The starting design is a nanobody (VHH) modelled against a bacterial protein containing a HicB-like antitoxin domain.

Target sequence: MKGELTAVIEPAPEGGFWAICLEIPGANGQGESMEEARKDLLAAIELLLEDREADICRGLPPEAVRMPLQIG

Starting nanobody: QVQLQESGGGLVQAGSSLRLACAATGSISDFAYIGWYRQAPGKQRGMVAIITFSGLKIYADSVKGRFTISRDNAKNTVYLQMNSLKPEDTATYYCHALDREAILYRLGGGDYWGQGTQVTVSS

Here is the predicted structure of the unmutated complex.
């Protein structure tokens, strides 16, 4: 990851917009405007990266040591 | 619960073609996107091709002009036609989909993966 992410934003038939990220499968956002959807996507990406860290730690035995990961 | 089943992988020589299929247990027209990601040993998983809800087709630069994604909504199947295969295309290919309703109603989850199919291209 070279520090740039690609959002694809489309209008929803129900109204508003939704956003996805090509580089982070599953990341998504939505909003009443394209900018709101983009911001919501960015917030979701931050939560996904935080949750992946928690998932790594959940699989460790009680005496395990958490180690920081280098992310982009 | 959505299940994705890939087929069509194999071992071929460079220059050959393969066609991957991904069958879904639900209407593929309801996904925000469905398509293919791939991962070679020691590499990050990367997008190969996806088709979005609106029908927009998006390809990685490395496969443009050689790969074509298509969908058949009646069969709930997405295809990846892979022409002019190169050894660099060797990877496990995963079908991946994101449920549109999970996004719109903030339900959590909604991303689905197949188990993967191996494509190996020998020189």
């Amino acid at each position: 990851m070279k520090g740039e992410l690609t959002a694809v934003i489309e209008p929803a038939p129900e109204g508003g917009f939704w956003a996805i990220c090509l580089e982070i499968p599953g990341a998504n956002g939505q909003g009443e405007s394209m900018e709101e959807a983009r911001k919501d996507l960015l917030a979701a990406i931050e939560l996904l990266l935080e949750d992946r860290e928690a998932d790594i730690c959940r699989g460790l035995p009680p005496e395990a040591v958490r180690m920081p990961l280098q992310i982009g | 619960q959505v299940q994705l089943q890939e087929s069509g992988g194999g071992l071929v020589q460079a220059g050959s073609s393969l066609r991957l299929a991904c069958a879904a247990t639900g209407s593929i027209s309801d996904f925000a996107y469905i398509g293919w990601y791939r991962q070679a040993p020691g590499k990050q998983r990367g997008m190969v091709a996806i088709i979005t809800f609106s029908g927009l087709k998006i390809y990685a630069d490395s496969v443009k002009g050689r790969f074509t994604i298509s969908r058949d909504n009646a069969k709930n199947t997405v295809y990846l036609q892979m022409n002019s295969l190169k050894p660099e295309d060797t990877a496990t290919y995963y079908c991946h989909a994101l449920d549109r309703e999970a996004i719109l109603y903030r339900l959590g989850g909604g991303d689905y993966w197949g188990q993967g199919t191996q494509v190996t291209v020998s020189s």

All structures and outcomes here are computed rather than measured, so read every effect on binding as a prediction. Residues are numbered sequentially along each chain, not by an antibody scheme.

The nanobody sits across the target's strands and adjoining loops. Binder A32, F53, R100 and I103 surround target W18, while T52 and S54 in CDR2 hydrogen-bond to target E10. CDR3 reaches target Q30 and forms salt bridges with target E14 and D40. Framework residues cover target L22 and P25. The starting design is the first running best.

## Trial 1

Q: Binder R100 forms a salt bridge with target E14 and leans on W18, while binder D111 rests against target G26. What do R100Y and D111T do together?

A: The pair scores below the running best. The variant has no reliable placement on the target, so its contacts cannot be read. Both CDR3 replacements remove a charge, but neither can be singled out.

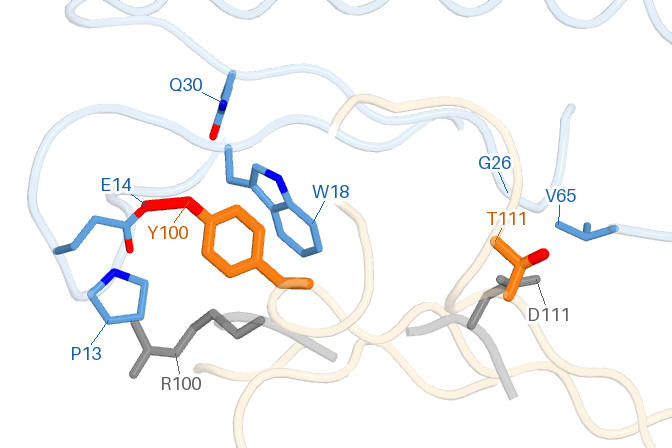
R100Y and D111T near target E14, W18 and G26, with old side chains gray, new ones orange and target residues blue. Dashes in these pictures mark polar contacts in a single prediction; the text counts only contacts that most of the models share.

## Trial 2

Q: In CDR2, binder F53 lies against target P13 and W18, and binder L56 grazes target V8 and E10. How does F53D with L56I fare?

A: It ranks lower, and its binding mode is uncertain. Aspartate plausibly suits the proline and tryptophan rings poorly, especially near acidic E10, though L56I may contribute.

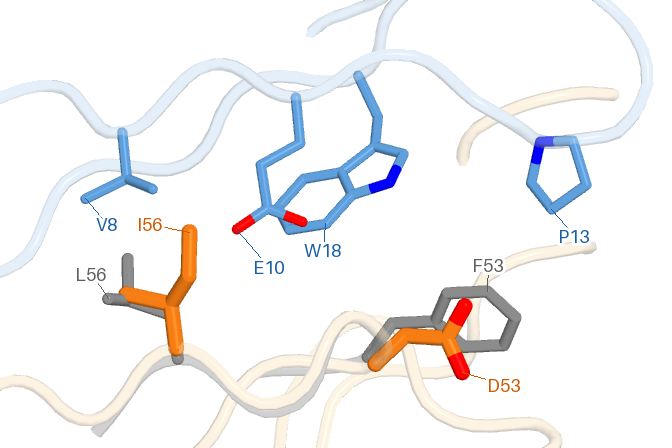
F53D and L56I with target V8, E10, P13 and W18.

## Trial 3

Q: Binder Y33 in CDR1 contacts target I20 and hydrogen-bonds to the G26 backbone. Binder S54 hydrogen-bonds to target E10. What follows from Y33N and S54P?

A: The variant falls far below the running best and cannot be positioned with confidence. Asparagine lacks tyrosine's reach, and proline cannot donate a hydrogen bond, so either could be responsible.

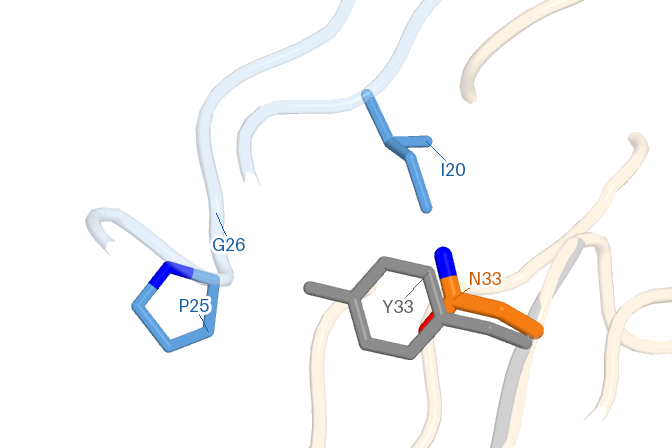
Y33N with target I20, P25 and G26.

## Trial 4

Q: Binder R100 pairs with target E14 and touches W18. What happens with R100Q alone?

A: It ranks about level, and the running best is unchanged. Q100 keeps the W18 contact but loses the salt bridge, suggesting that a charge at this position adds little.

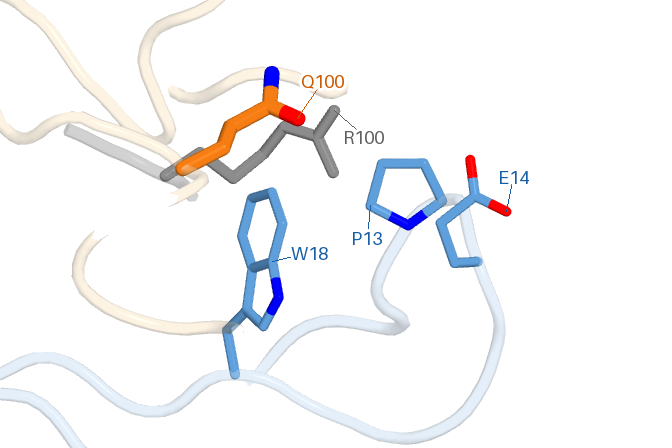
R100Q with target P13, E14 and W18.

## Trial 5

Q: Binder Y33 meets target I20 and the G26 backbone, and binder R100 meets target E14 and W18. Where does Y33F with R100Y rank?

A: Lower than the running best, with no dependable pose. Phenylalanine lacks the hydroxyl for bonding to G26. Tyrosine at 100 has now appeared in two lower-ranking pairs and may fit less easily than flexible glutamine, but it is never tested alone.

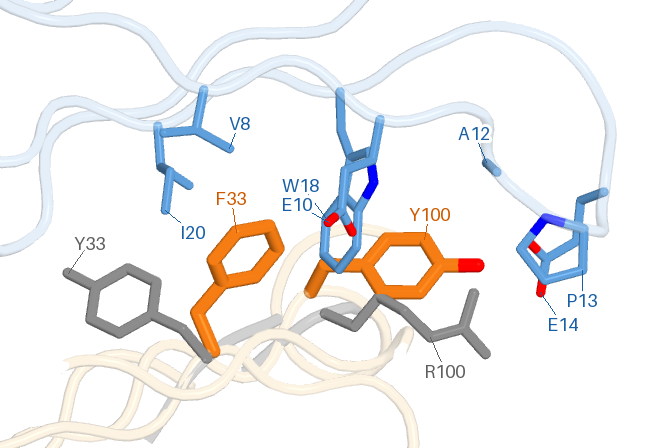
Y33F and R100Y laid onto the earlier design's pose, with target E14, W18 and I20.

## Trial 6

Q: In CDR3, binder L104 makes a backbone hydrogen bond to target Q30, and binder R100 contacts target E14 and W18. What comes of combining R100Q and L104R?

A: This variant scores above the running best, and both replacements are carried forward. Q100 stays on W18. R104 keeps the backbone bond, lies along E14 and takes over the salt bridge. Binder I103 also gains a backbone hydrogen bond to Q30. Since R100Q alone is neutral, L104R probably drives the gain, perhaps by reaching E14 from a better angle.

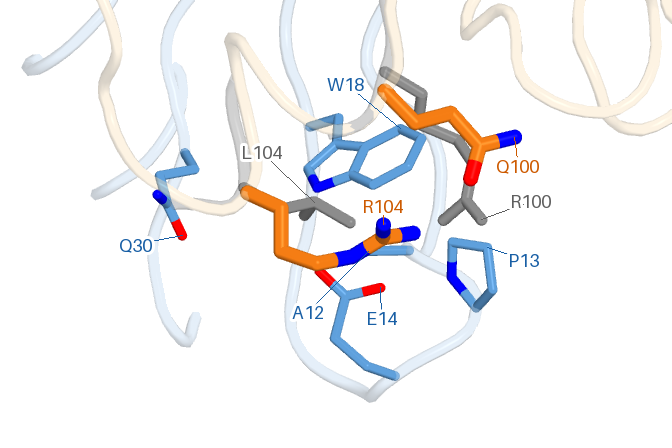
L104R and R100Q with target E14, W18 and Q30.

## Trial 7

Q: Binder F53 now touches target E10 as well as P13 and W18, and binder D111 rests on target G26. How do F53A and D111Q compare with the running best?

A: They rank far lower. A53 reaches only W18. Q111 keeps the G26 contact and adds a hydrogen bond to its backbone, but binder I103 loses its backbone bond to target Q30. Losing the ring's broad coverage is a likely cost, although the replacements are not separated.

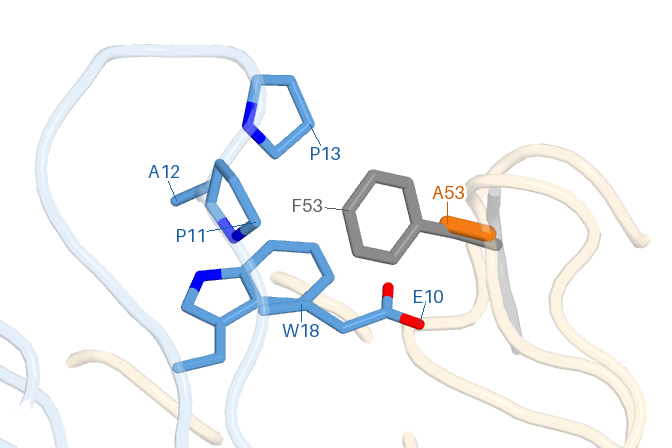
F53A with target E10, P13 and W18.

## Trial 8

Q: Binder A32 in CDR1 touches target W18, while binder T52 sits against target E10 and hydrogen-bonds to it. What is the effect of A32S and T52N?

A: The design scores well below the running best, and its placement becomes unreliable. Serine puts a hydroxyl beside the tryptophan, and asparagine lacks threonine's branched shape. Either might disturb a close fit.

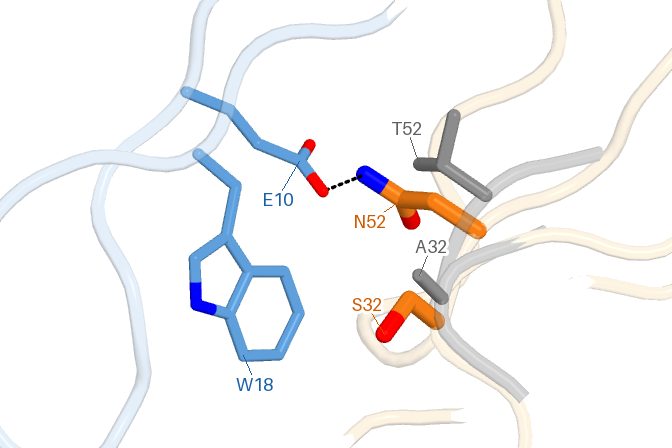
T52N and A32S with target E10 and W18.

## Trial 9

Q: Binder D99 in CDR3 has no consistent contact with the target. What does D99L do?

A: It ranks higher and joins R100Q and L104R in the running best. L99 makes no consistent contact either, so the contacts at this position do not explain the gain. Leucine might favor a useful loop shape, or removing a negative charge might help near an acidic surface.

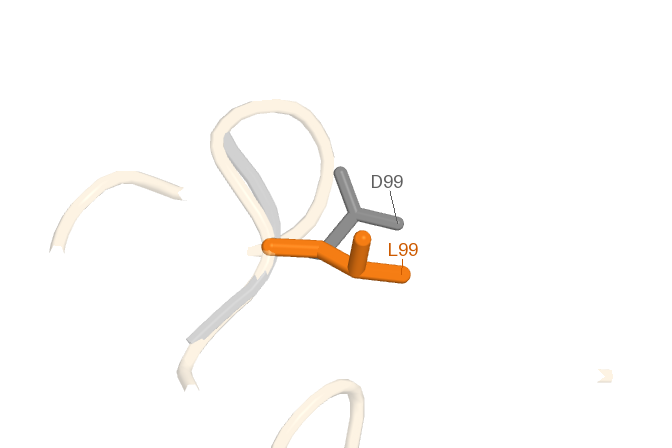
D99L, with no target residue close enough to be drawn.

## Trial 10

Q: Binder L56 now lies against target E10. Binder R104 touches target E14 and W18, with a salt bridge to E14 and a backbone bond to Q30. How do L56V and R104L fare?

A: Together they score far below the running best. L104 retains only the backbone bond, V56 just brushes E10, and binder F53 loses its E10 contact. With glutamine at 100, neither position supplies a charge for E14. That probably hurts, but the shorter side chain at 56 may too.

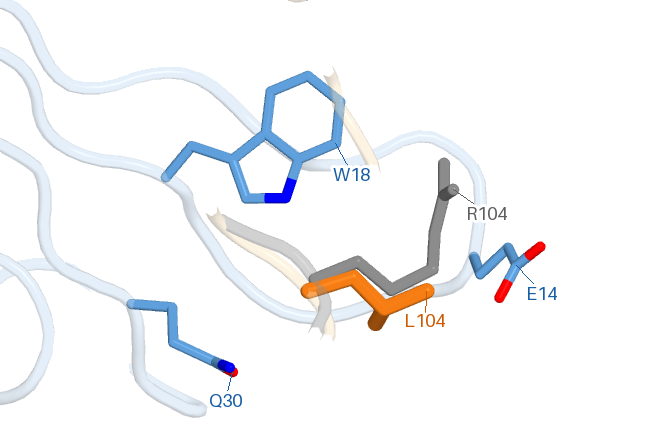
R104L with target E14, W18 and Q30.

## Trial 11

Q: Binder A102 in CDR3 only skims target N28. What happens with A102F?

A: The variant ranks much lower. F102 finds no lasting contact, while binder F53 loses target E10 and binder R104 loses target W18. The bulky ring may shift the loop and unsettle the surrounding fit.

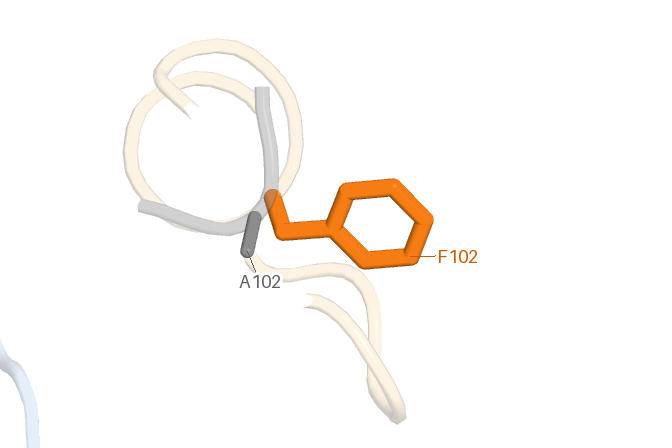
A102F, with no target residue near enough to appear.

## Trial 12

Q: Binder I103 touches target W18, N28 and Q30, with a backbone bond to Q30. Binder R106 lies on Q30 and forms a salt bridge with D40 in a target helix. What do I103Q and R106Y do?

A: They put the design far below the running best. Neither new residue holds a steady contact. Binder R104 also loses its packing against E14 and W18 and its bond to Q30, though binder L107 picks up target L47. Removing a hydrophobic anchor and a charge pair together probably dislodges this stretch of CDR3.

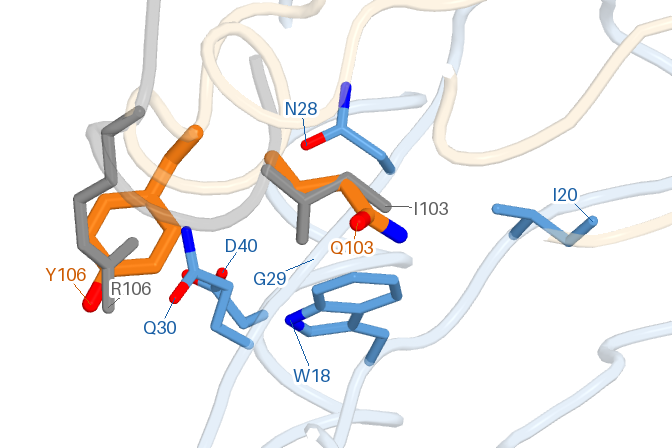
I103Q and R106Y with target W18, N28, Q30 and D40.

## Trial 13

Q: Binder L56 rests against target E10. How does L56G rank?

A: Far lower than the running best. Glycine loses that contact, and binder M47 comes away from target L22. Leucine likely helps seat CDR2 against the strand, and glycine may also loosen the loop. This supports a role for L56V in the trial 10 result.

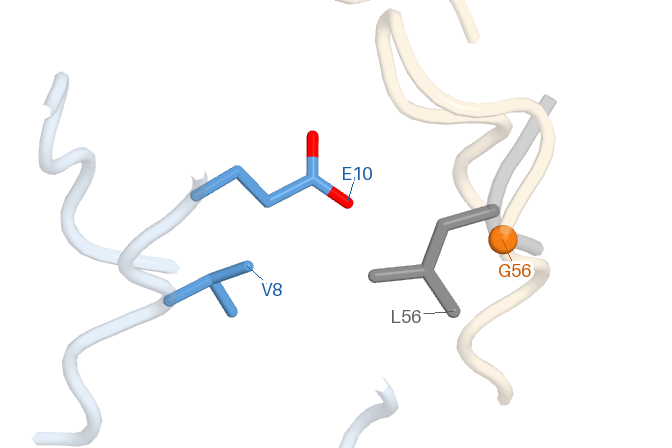
L56G with target V8 and E10.

## Trial 14

Q: Binder F53 spans target E10, P13 and W18. What is the result of F53I?

A: It scores below the running best. I53 makes only glancing contact with P13 and W18, and binder R104 loses W18, although binder I50 gains target L22. Hydrophobicity alone seems insufficient here, where a flat ring covers more of the surface.

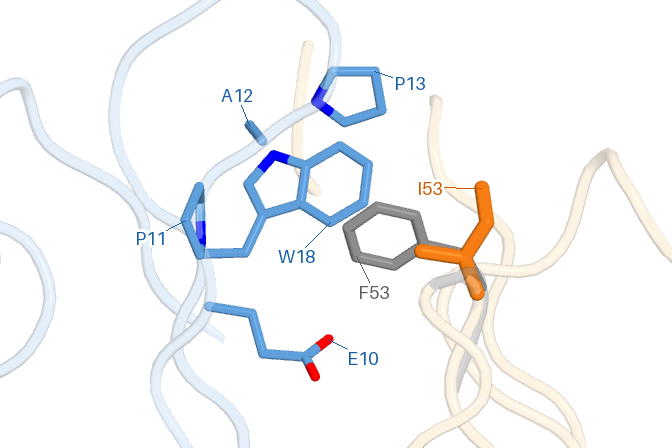
F53I with target E10, P13 and W18.

## Trial 15

Q: Binder F53 covers target E10, P13 and W18, and binder I103 covers target W18, N28 and Q30. Where do F53A and I103M leave the design?

A: It ranks far lower. A53 has no stable contact. M103 keeps W18, N28 and the backbone bond to Q30 but no longer lies against Q30. Binder R104 slips off W18 and binder R106 off Q30. The result fits a need for the ring at 53, though methionine's share is unknown.

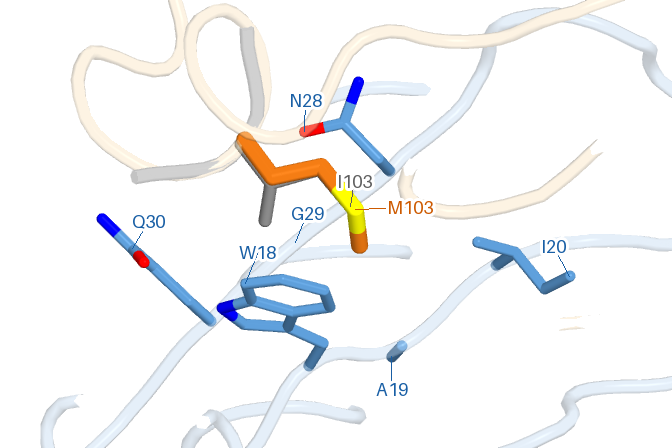
I103M with target W18, N28 and Q30.

## Trial 16

Q: Binder A32 touches target W18, and binder T52 both contacts and hydrogen-bonds to target E10. How does A32M with T52N compare?

A: The pair scores far below the running best. M32 still meets W18, and N52 keeps the hydrogen bond but loses the close packing. Binder L56 also loses its packing with E10, and binder R104 with E14. T52N appears in two much lower-ranking pairs, hinting that threonine's shape matters, but position 32 changes in both.

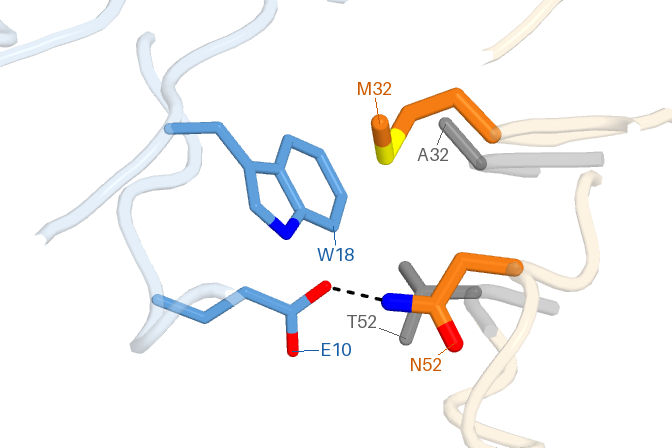
A32M and T52N with target E10 and W18.

## Trial 17

Q: Binder L98 in CDR3 sits against target N28. What does L98F do?

A: It ranks much lower. F98 keeps N28 and adds target G26, but binder L56 loses E10, I103 loses its backbone bond to Q30, and R104 loses W18. The larger ring probably makes its local contact by displacing the rest of the interface.

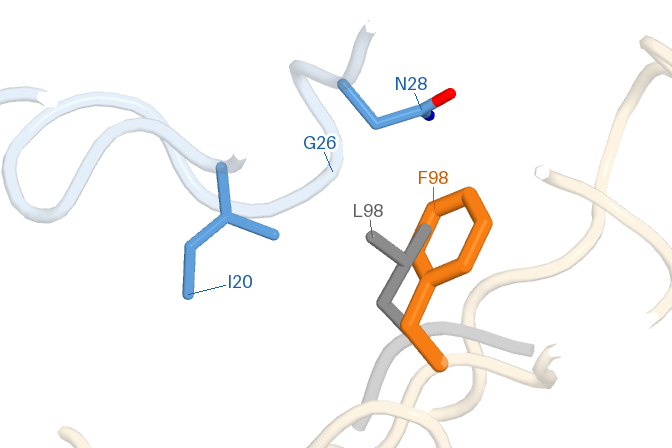
L98F with target I20, G26 and N28.

## What the predictions favor

The best design overall comes from trial 9 and carries D99L, R100Q and L104R. It ranks far higher than the start, with a confidently predicted interface.

Final nanobody: QVQLQESGGGLVQAGSSLRLACAATGSISDFAYIGWYRQAPGKQRGMVAIITFSGLKIYADSVKGRFTISRDNAKNTVYLQMNSLKPEDTATYYCHALLQEAIRYRLGGGDYWGQGTQVTVSS

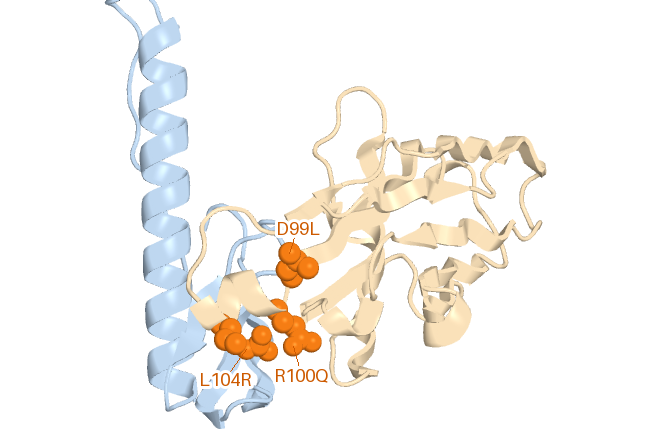
The whole final complex, with the target pale blue, the binder pale orange and side chains that differ from the start as orange spheres.

The predictions favor surrounding target W18 closely, with an aromatic ring at binder 53 and probably a branched hydrophobic residue at 103. They favor arginine at 104 to pair with target E14, with glutamine sufficing at 100, while the backbones of 103 and 104 hold target Q30. Leucine is preferred at 56 beside target E10, and over aspartate at 99 despite its lack of contact.

Other features look worth keeping but are only changed in pairs: binder T52 and S54 bonding to target E10, Y33 reaching the target's G26 backbone, R106 pairing with target D40, and the small A32 beside W18. The framework contacts with target L22 and P25 are untested.

The predictions argue against losing the ring at 53, trimming 56, or putting phenylalanine at 98 or 102. On this target, a new local contact appears to be worth little if it disturbs those around E10, W18 and Q30.